# A helical minibinder against a Peterkaempfera helix-two turn-helix protein

The surface covered by the binder was mostly helical, with an arginine-bearing stretch on one side and, on the other, aromatic and aliphatic side chains next to a short loop. It belonged to an integration host factor-like helix-two turn-helix domain-containing protein from Peterkaempfera. All structures and effects on binding described here were computed, not measured.

Target sequence: MTRRNSWETGTSGGAAVHPHIRAELLSEVSTDGVIGLTRVLRAAGRGDQDAAQMPVAALLRALPGMGSLTAHELLRSAHIREDQQVRDLDAYQWGPLLQIMSRLSRAPYGIR

Starting binder: NSLKEAIRETRKETFKDLIEIAIGAGKQLEKKLGKGKKGKKETKKMLEEPAKHIKKMFTKKESADFLKEVYKEMPEDKKYLDVIAEVLLAP

Backbone model:
């Protein structure tokens, strides 16, 4: 009767994204930087619908000190659209995204 | 010392999260390309690329220590972990 996979694939009610939960996810990134971002991305991969529906651009721009021009350039380097959600990331985009996160974890950013 | 241990625990959790993300990307590609010769080759490359970036974020000693726990927590993913570990622990 109940179909776990059907009910838990990225559309658990589809409209279950809540503004306060989205704010909490962005706050994890703004508070903990790349560590927080990593946690949000892992949650999305584990099936957290709110994390999975977050625009990647919003997550990057929430990083402490992230400049808007720098975020734009990073998204372009990974071929990530401004409106692309974490759940829509293609396998070939994950490598470049992790490269960005590695670089950000070791160097200052957001000067621009 | 207590502060150093808290920092180490935070780094360990970040390491584990990154490993799960890399494996997820590999599994996603394997699902798309299949488990044939090409699919296996491309999946291996997909795991190796993020592993190289993870390698830059952690020392070899940290990677070795944290991997021990990852293998225990994710026994079902051993084949993917082996690919990643080879990159992380390479000279």
């Amino acid at each position: 009767m109940t179909r776990r996979n059907s009910w838990e694939t990225g559309t658990s009610g589809g409209a279950a994204v809540h503004p306060h939960i989205r704010a909490e996810l962005l706050s994890e990134v703004s508070t903990d930087g790349v560590i927080g971002l990593t946690r949000v991305l892992r949650a999305a991969g584990r099936g957290d619908q709110d994390a999975a529906q977050m625009p990647v651009a919003a997550l990057l721009r929430a990083l402490p000190g992230m400049g808007s021009l720098t975020a734009h350039e990073l998204l372009r380097s990974a071929h990530i659209r401004e409106d692309q959600q974490v759940r829509d990331l293609d396998a070939y985009q994950w490598g470049p995204l992790l490269q960005i996160m590695s670089r950000l974890s070791r160097a200052p950013y957001g000067i621009r | 010392n207590s502060l150093k241990e808290a920092i180490r625990e935070t780094r360990k959790e970040t390491f584990k999260d990154l490993i799960e993300i890399a494996i997820g990307a590999g599994k996603q590609l394997e699902k798309k390309l299949g488990k044939g010769k090409k699919g296996k080759k491309e999946t291996k490359k997909m795991l190796e690329e993020p592993a190289k970036h993870i390698k830059k974020m952690f020392t070899k000693k940290e990677s070795a220590d944290f991997l021990k726990e990852v293998y225990k927590e994710m026994p079902e993913d051993k084949k993917y972990l082996d690919v990643i570990a080879e990159v992380l622990l390479a000279p």

The 91-residue binder laid its first helix across target residues I35, T38, L41, R42, R46 and W94, reaching the loop at L89 and D90. Its second helix followed the target from A91 to R106. Each mutant was made from, and compared with, the best design so far, called the template.

## 1. R8K, T10E and K79E

In the binder's first helix, T10 rested on target I35, while R8, like K79 in the fourth helix, had no lasting partner. Together the replacements were predicted to strengthen binding greatly, and this mutant became the template. E10 still lay against I35, K8 and E79 stayed clear, and the contact with target L98 passed from binder I21 to L18. These small changes did not explain the gain, and no single replacement could be credited.

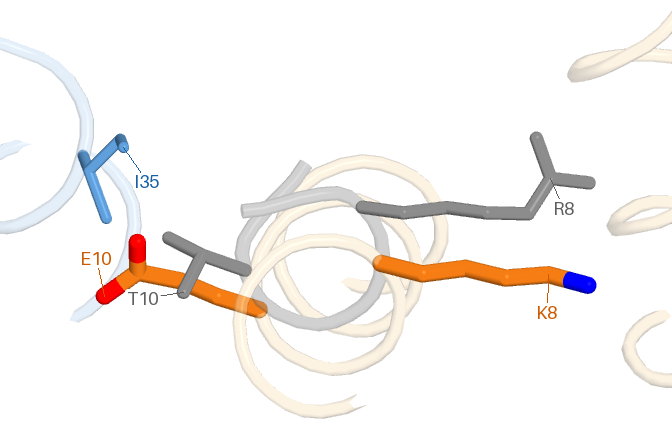
T10E and R8K with target I35, showing old side chains in gray, new ones in orange and target residues in blue. Dashes in these pictures mark polar contacts in a single prediction; a bond that most other predictions lack is treated as absent in the text.

## 2. K32E

Binder K32, in the first helix, formed a salt bridge with D90 in the target's loop. Reversing its charge was predicted to weaken binding severely. The mutant could not be placed reliably, plausibly because an attractive pair had become two neighboring carboxylates.

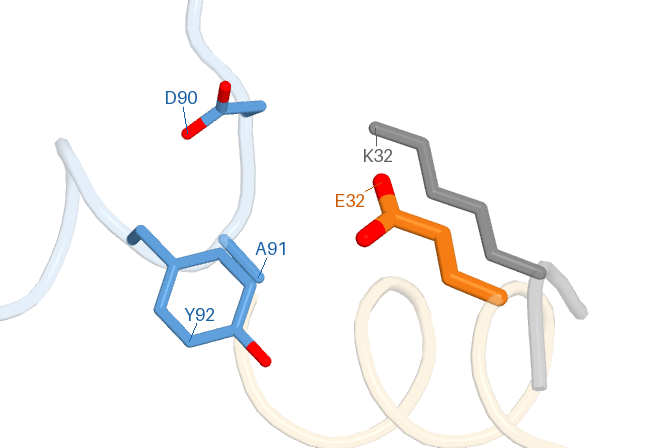
K32E beside target D90, A91 and Y92.

## 3. L29I, K32I and H53E

Binder L29 leaned on target A91 and Y92, K32 paired with D90, and H53 in the second helix covered L98 and Q99. A large loss of binding was predicted for the combination, and its position on the target was uncertain. Losing the salt bridge or putting a charge against L98 could each have contributed.

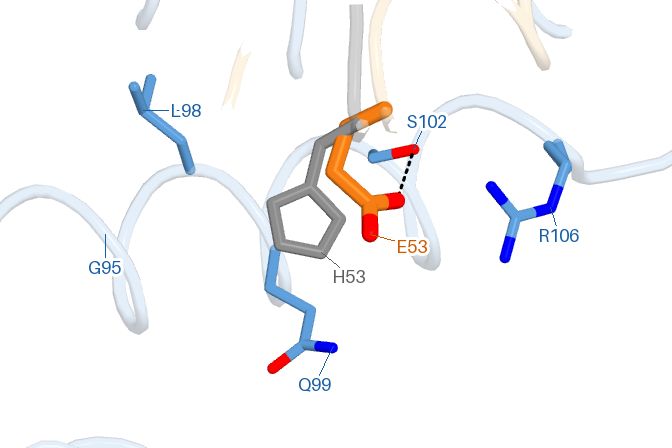
H53E with target G95, L98, Q99, S102 and R106.

## 4. E20K, Q28I and M46Q

The template's E20 lay along target R42 and R46, forming a salt bridge with the latter. Its Q28 hydrogen-bonded to the target backbone at L89 and A91, and its M46 touched A91 and Y92. This set was predicted to weaken binding sharply and gave no trustworthy complex. Lysine facing two arginines was one likely cause, although the other replacements also altered contacts.

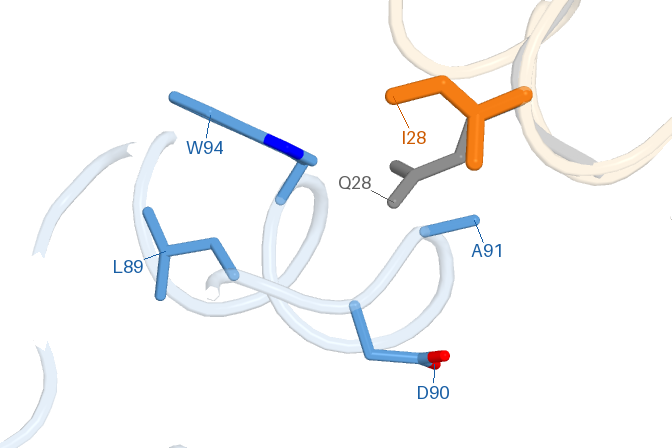
Q28I, superimposed on the template, near target L89, D90, A91 and W94.

## 5. E20D, Q28N and L33W

Two side chains were shortened: E20, which faced the target's arginines, and Q28, which bonded to its backbone. The third replacement enlarged L33, which only grazed target Y92. The mutant was predicted to weaken binding, and it sat differently on the target. D20 formed salt bridges with both R42 and R46, N28 bonded to the backbone of target A44, and W33 found no stable partner. Keeping the acid was apparently not enough to preserve the original fit.

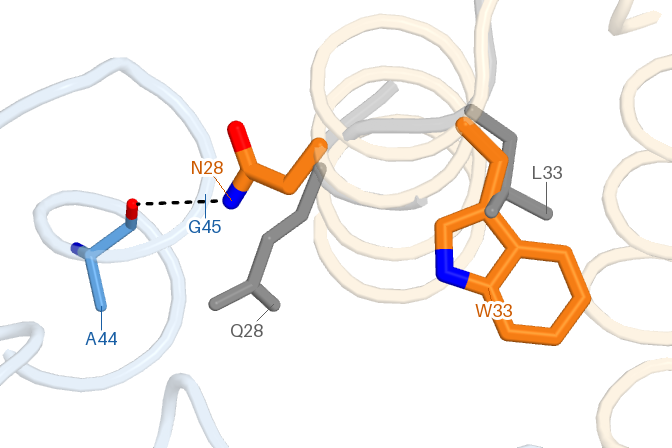
Q28N and L33W near target A44 and G45, with the template superimposed on the mutant.

## 6. E86K

E86, in the binder's fourth helix, made no persistent contact with the target. Lysine here was predicted to strengthen binding substantially and was carried into the template. K86 also stayed away from the interface, but binder E42 gained a hydrogen bond to target Y92, P50 settled against target G95, and M46 left target A91. The effect seemed indirect, perhaps arising from altered charge interactions within the binder.

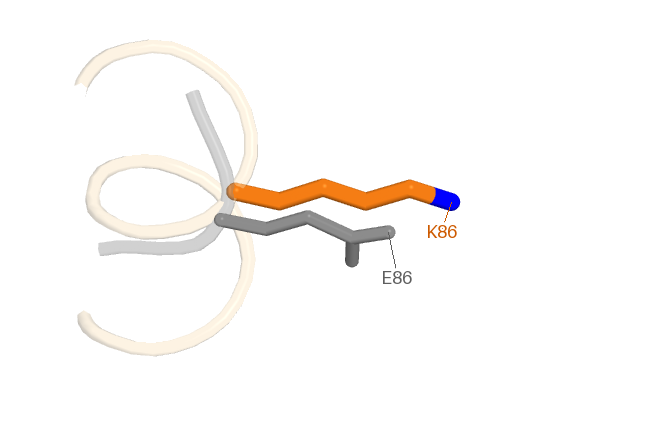
E86K, with no target residue close enough to be drawn.

## 7. L29M, E49D and K56R

Binder L29 sat against target A91 and Y92, E49 lay over G95, and K56 brushed S102 and R106. Conservative as they were, these replacements were predicted to weaken binding markedly. M29 kept both contacts, but the shorter D49 hardly reached target G95 and P96, and R56 came close to target R103. Binder H53 also lost its backbone hydrogen bond with target S102. Charge repulsion and a looser second helix may have shared the blame.

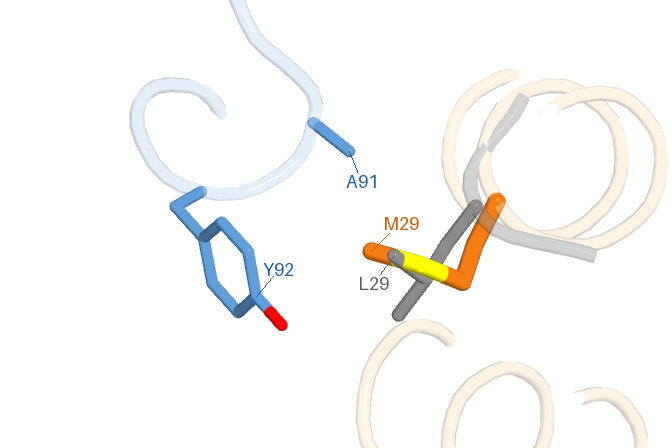
L29M against target A91 and Y92.

## 8. E42L

E42, in the binder's second helix, was hydrogen-bonded to target Y92. With leucine in its place, binding was predicted to weaken greatly, and no dependable arrangement emerged. Leucine's side chain cannot accept a hydrogen bond from a tyrosine hydroxyl, suggesting that this polar contact mattered.

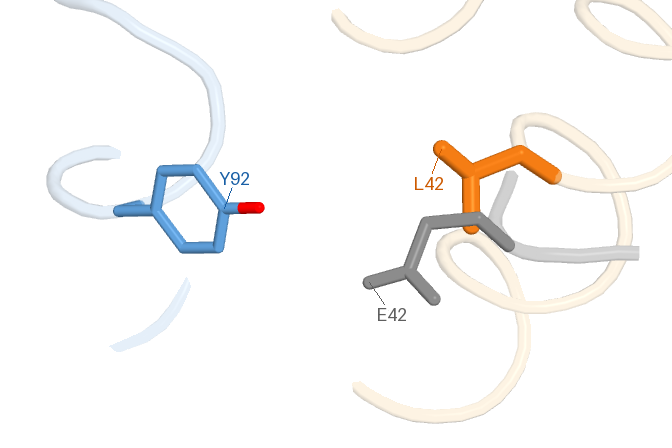
E42L next to target Y92.

## 9. E20I

Binder E20 ran alongside target R42 and R46 and paired its charge with R46. Isoleucine was predicted to weaken binding drastically, leaving the binder's placement in doubt. As a lone replacement, it argued that a nonpolar side chain could not stand in for the acid beside these arginines.

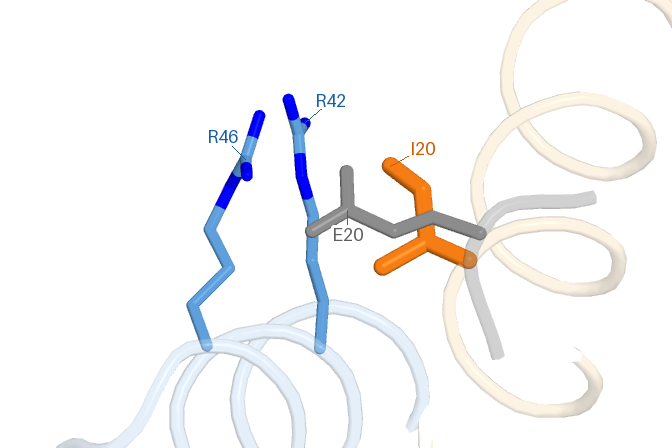
E20I with target R42 and R46.

## 10. E10T, L18F and Q28T

Along the binder's first helix, E10 touched target I35, L18 touched T38, and Q28 rested on A91 while bonding to the L89 backbone. The three replacements were predicted to leave binding essentially unchanged, so the template was retained. The binder shifted: F18 lay against target L98 and M101, T10 lost touch, and T28 just reached target R87. Binder I21 gained target L98, and K45 gained A91 and Y92. New hydrophobic contacts may have offset the losses, and Q28's hydrogen bond appeared dispensable in this setting.

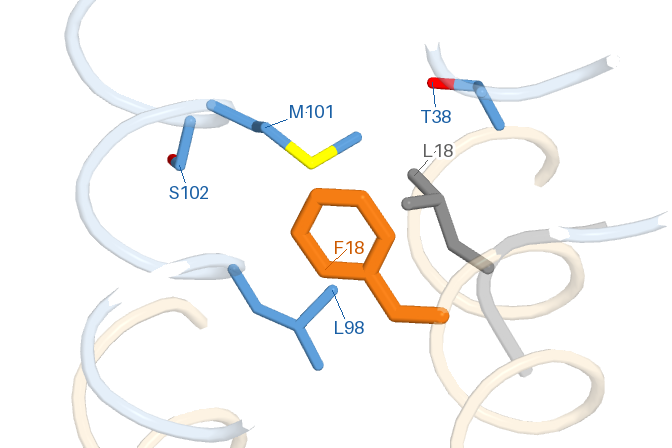
L18F among target T38, L98, M101 and S102.

## 11. A25Y, M46I and P50M

The binder's small A25 abutted target W94, while M46 met Y92 and P50 met G95. This mutant was predicted to weaken binding considerably and had no well-defined position. Tyrosine and methionine may have been too bulky where the helices approached closely, but their effects could not be separated from that of M46I.

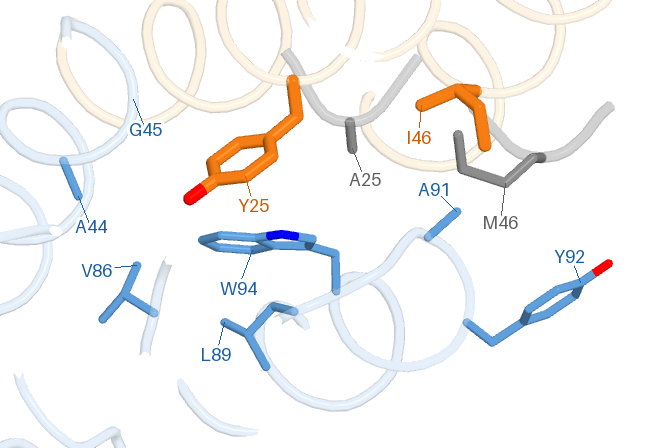
A25Y and M46I near target L89, A91, Y92 and W94.

## 12. Q28R, L29G and K56D

Binder Q28 and L29 together engaged target L89, A91 and Y92, whereas K56 only skimmed S102 and R106. Binding was predicted to weaken steeply, and the modelled complex was unreliable. Glycine removes a hydrophobic side chain and tends to destabilize helices, making L29G a reasonable suspect among the three.

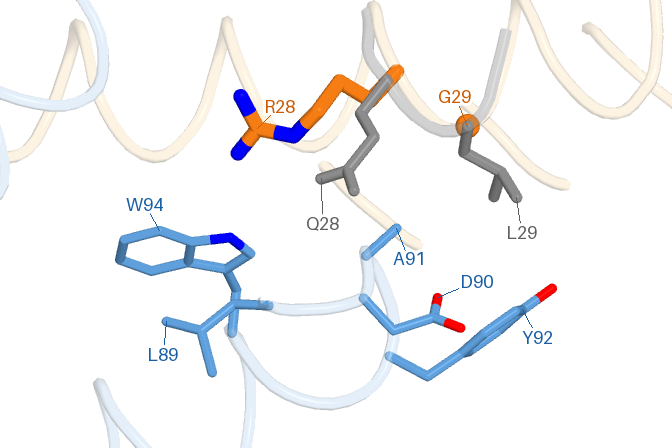
Q28R and L29G beside target L89, D90, A91, Y92 and W94.

## 13. E10L, L18E and L29N

In the template, E10, L18 and L29 contacted target I35, T38 and the A91–Y92 pair, respectively. Replacing all three was predicted to weaken binding heavily, with no convincing placement. Two interface leucines had become polar, probably a poor match for the largely nonpolar surface beneath them.

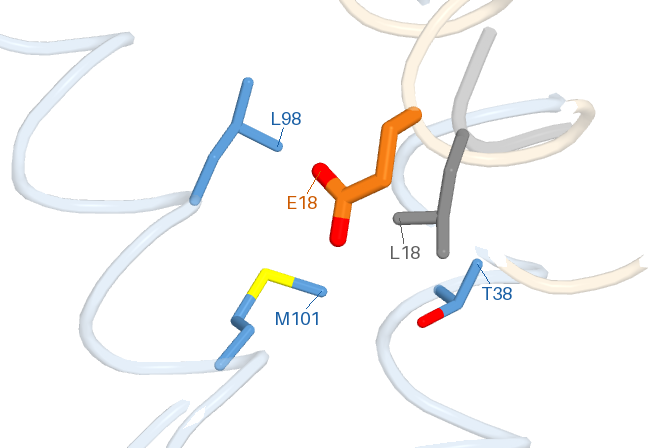
L18E near target T38, L98 and M101.

## 14. D17G, E42H and M57H

Binder D17 touched target T38 and formed a salt bridge with target R42. Binder E42 bonded to target Y92, and M57 rested on S102. The mutant was predicted to weaken binding strongly. In a shifted complex, G17 scarcely reached its former partners and H42 had none. H57 touched target S102 and R103 and made a backbone hydrogen bond with R106, while binder T14 and L18 left target T38. The new contacts apparently could not repay the loss of two acidic anchors.

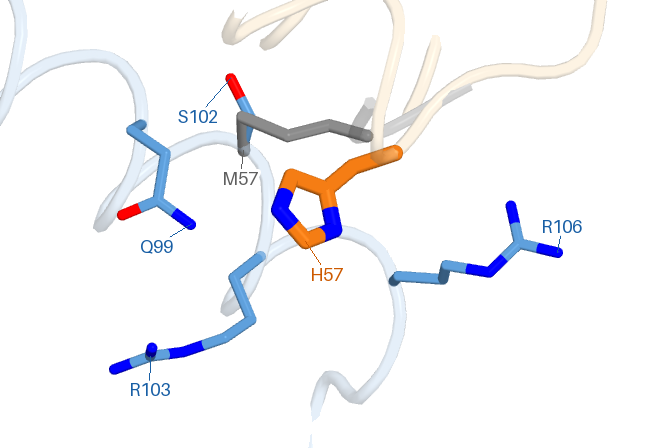
M57H with target Q99, S102, R103 and R106, with the template superimposed on the mutant.

## 15. K32R, E49L and I54T

Binder K32 by now only brushed target D90, while E49 covered G95 and I54 lay against L98. A pronounced weakening of binding was predicted, and the complex was poorly determined. Threonine would offer L98 less hydrophobic surface, though the other two replacements may have mattered as much.

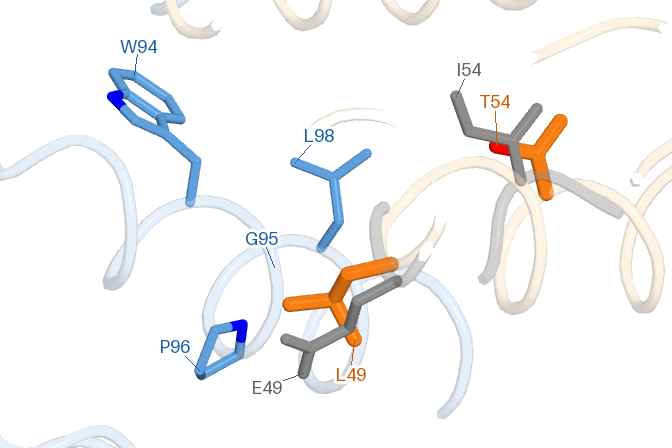
E49L and I54T, superimposed on the template, near target W94, G95, P96 and L98.

## 16. E20R, A25L and M57W

The template's E20 paired with target R46, A25 adjoined W94, and M57 touched S102. These replacements were predicted to weaken binding profoundly, and the binder found no credible position. Arginine facing arginines fitted the earlier difficulties at position 20, and the two larger hydrophobic side chains may have added crowding.

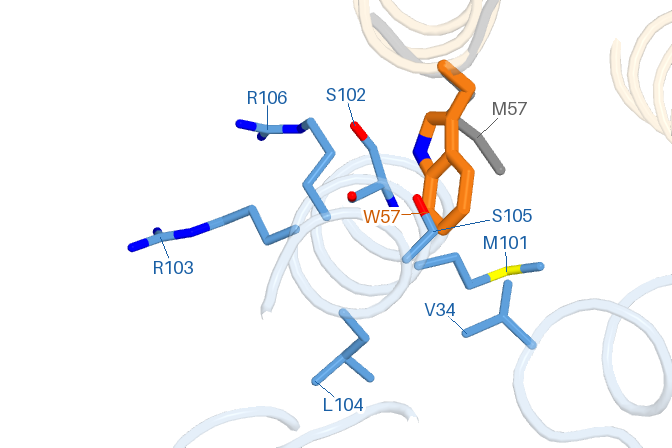
M57W, superimposed on the template, near target V34, M101, S102, S105 and R106.

## 17. D17V

Binder D17 lay against target T38 and R42 and formed a salt bridge with the arginine. Valine alone was predicted to weaken binding by a wide margin. V17 still touched both residues but could not pair with the charge. Binder E13 took up a salt bridge with R42, yet E20 no longer lay along target R46 and I21 left R42. The interface therefore seemed to depend on an acid at position 17 itself.

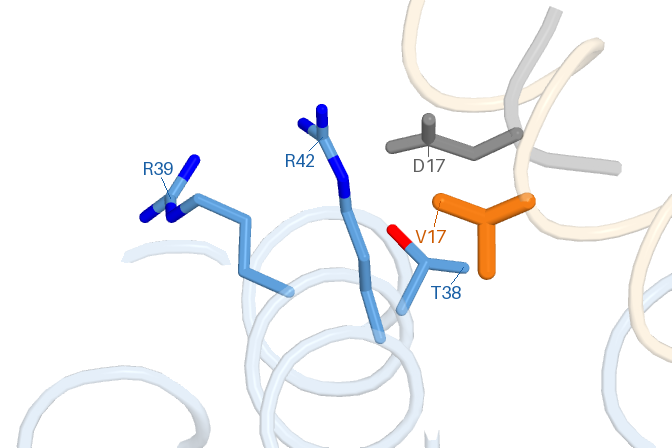
D17V with target T38, R39 and R42.

## The best design and what the target wanted

The best design was the sixth mutant, carrying R8K, T10E, K79E and E86K. It was predicted to bind far more strongly than the starting binder, with a confidently modelled interface.

Final binder: NSLKEAIKEERKETFKDLIEIAIGAGKQLEKKLGKGKKGKKETKKMLEEPAKHIKKMFTKKESADFLKEVYKEMPEDKEYLDVIAKVLLAP

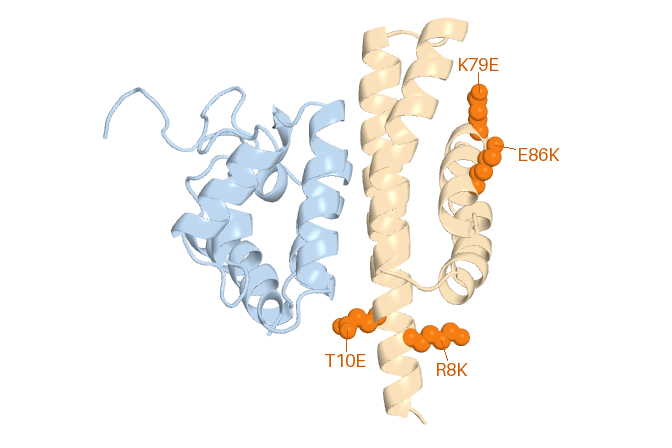
The final complex, with the target in pale blue, the binder in pale orange and side chains differing from the start as orange spheres.

The predictions favored acids at binder positions 17 and 20, facing target R42 and R46, and glutamate at binder position 42 to bond with target Y92. A lone nonpolar replacement at any of these was predicted to be very costly, as was an acid at position 32 opposite target D90. Lysine was preferred to glutamate at position 86, although it lay outside the interface.

The remaining preferences were less certain, resting on contacts and combined replacements. The predictions favored hydrophobic side chains at binder positions 18, 21, 29, 46 and 54, covering target T38, L41, Y92, W94 and L98, with H53 and M57 extending toward target S102. Compact residues suited binder positions 25 and 50, against target W94 and G95. The changes to avoid were added bulk at those close approaches, polar replacements for the interface leucines, and positive charge facing the target's arginines.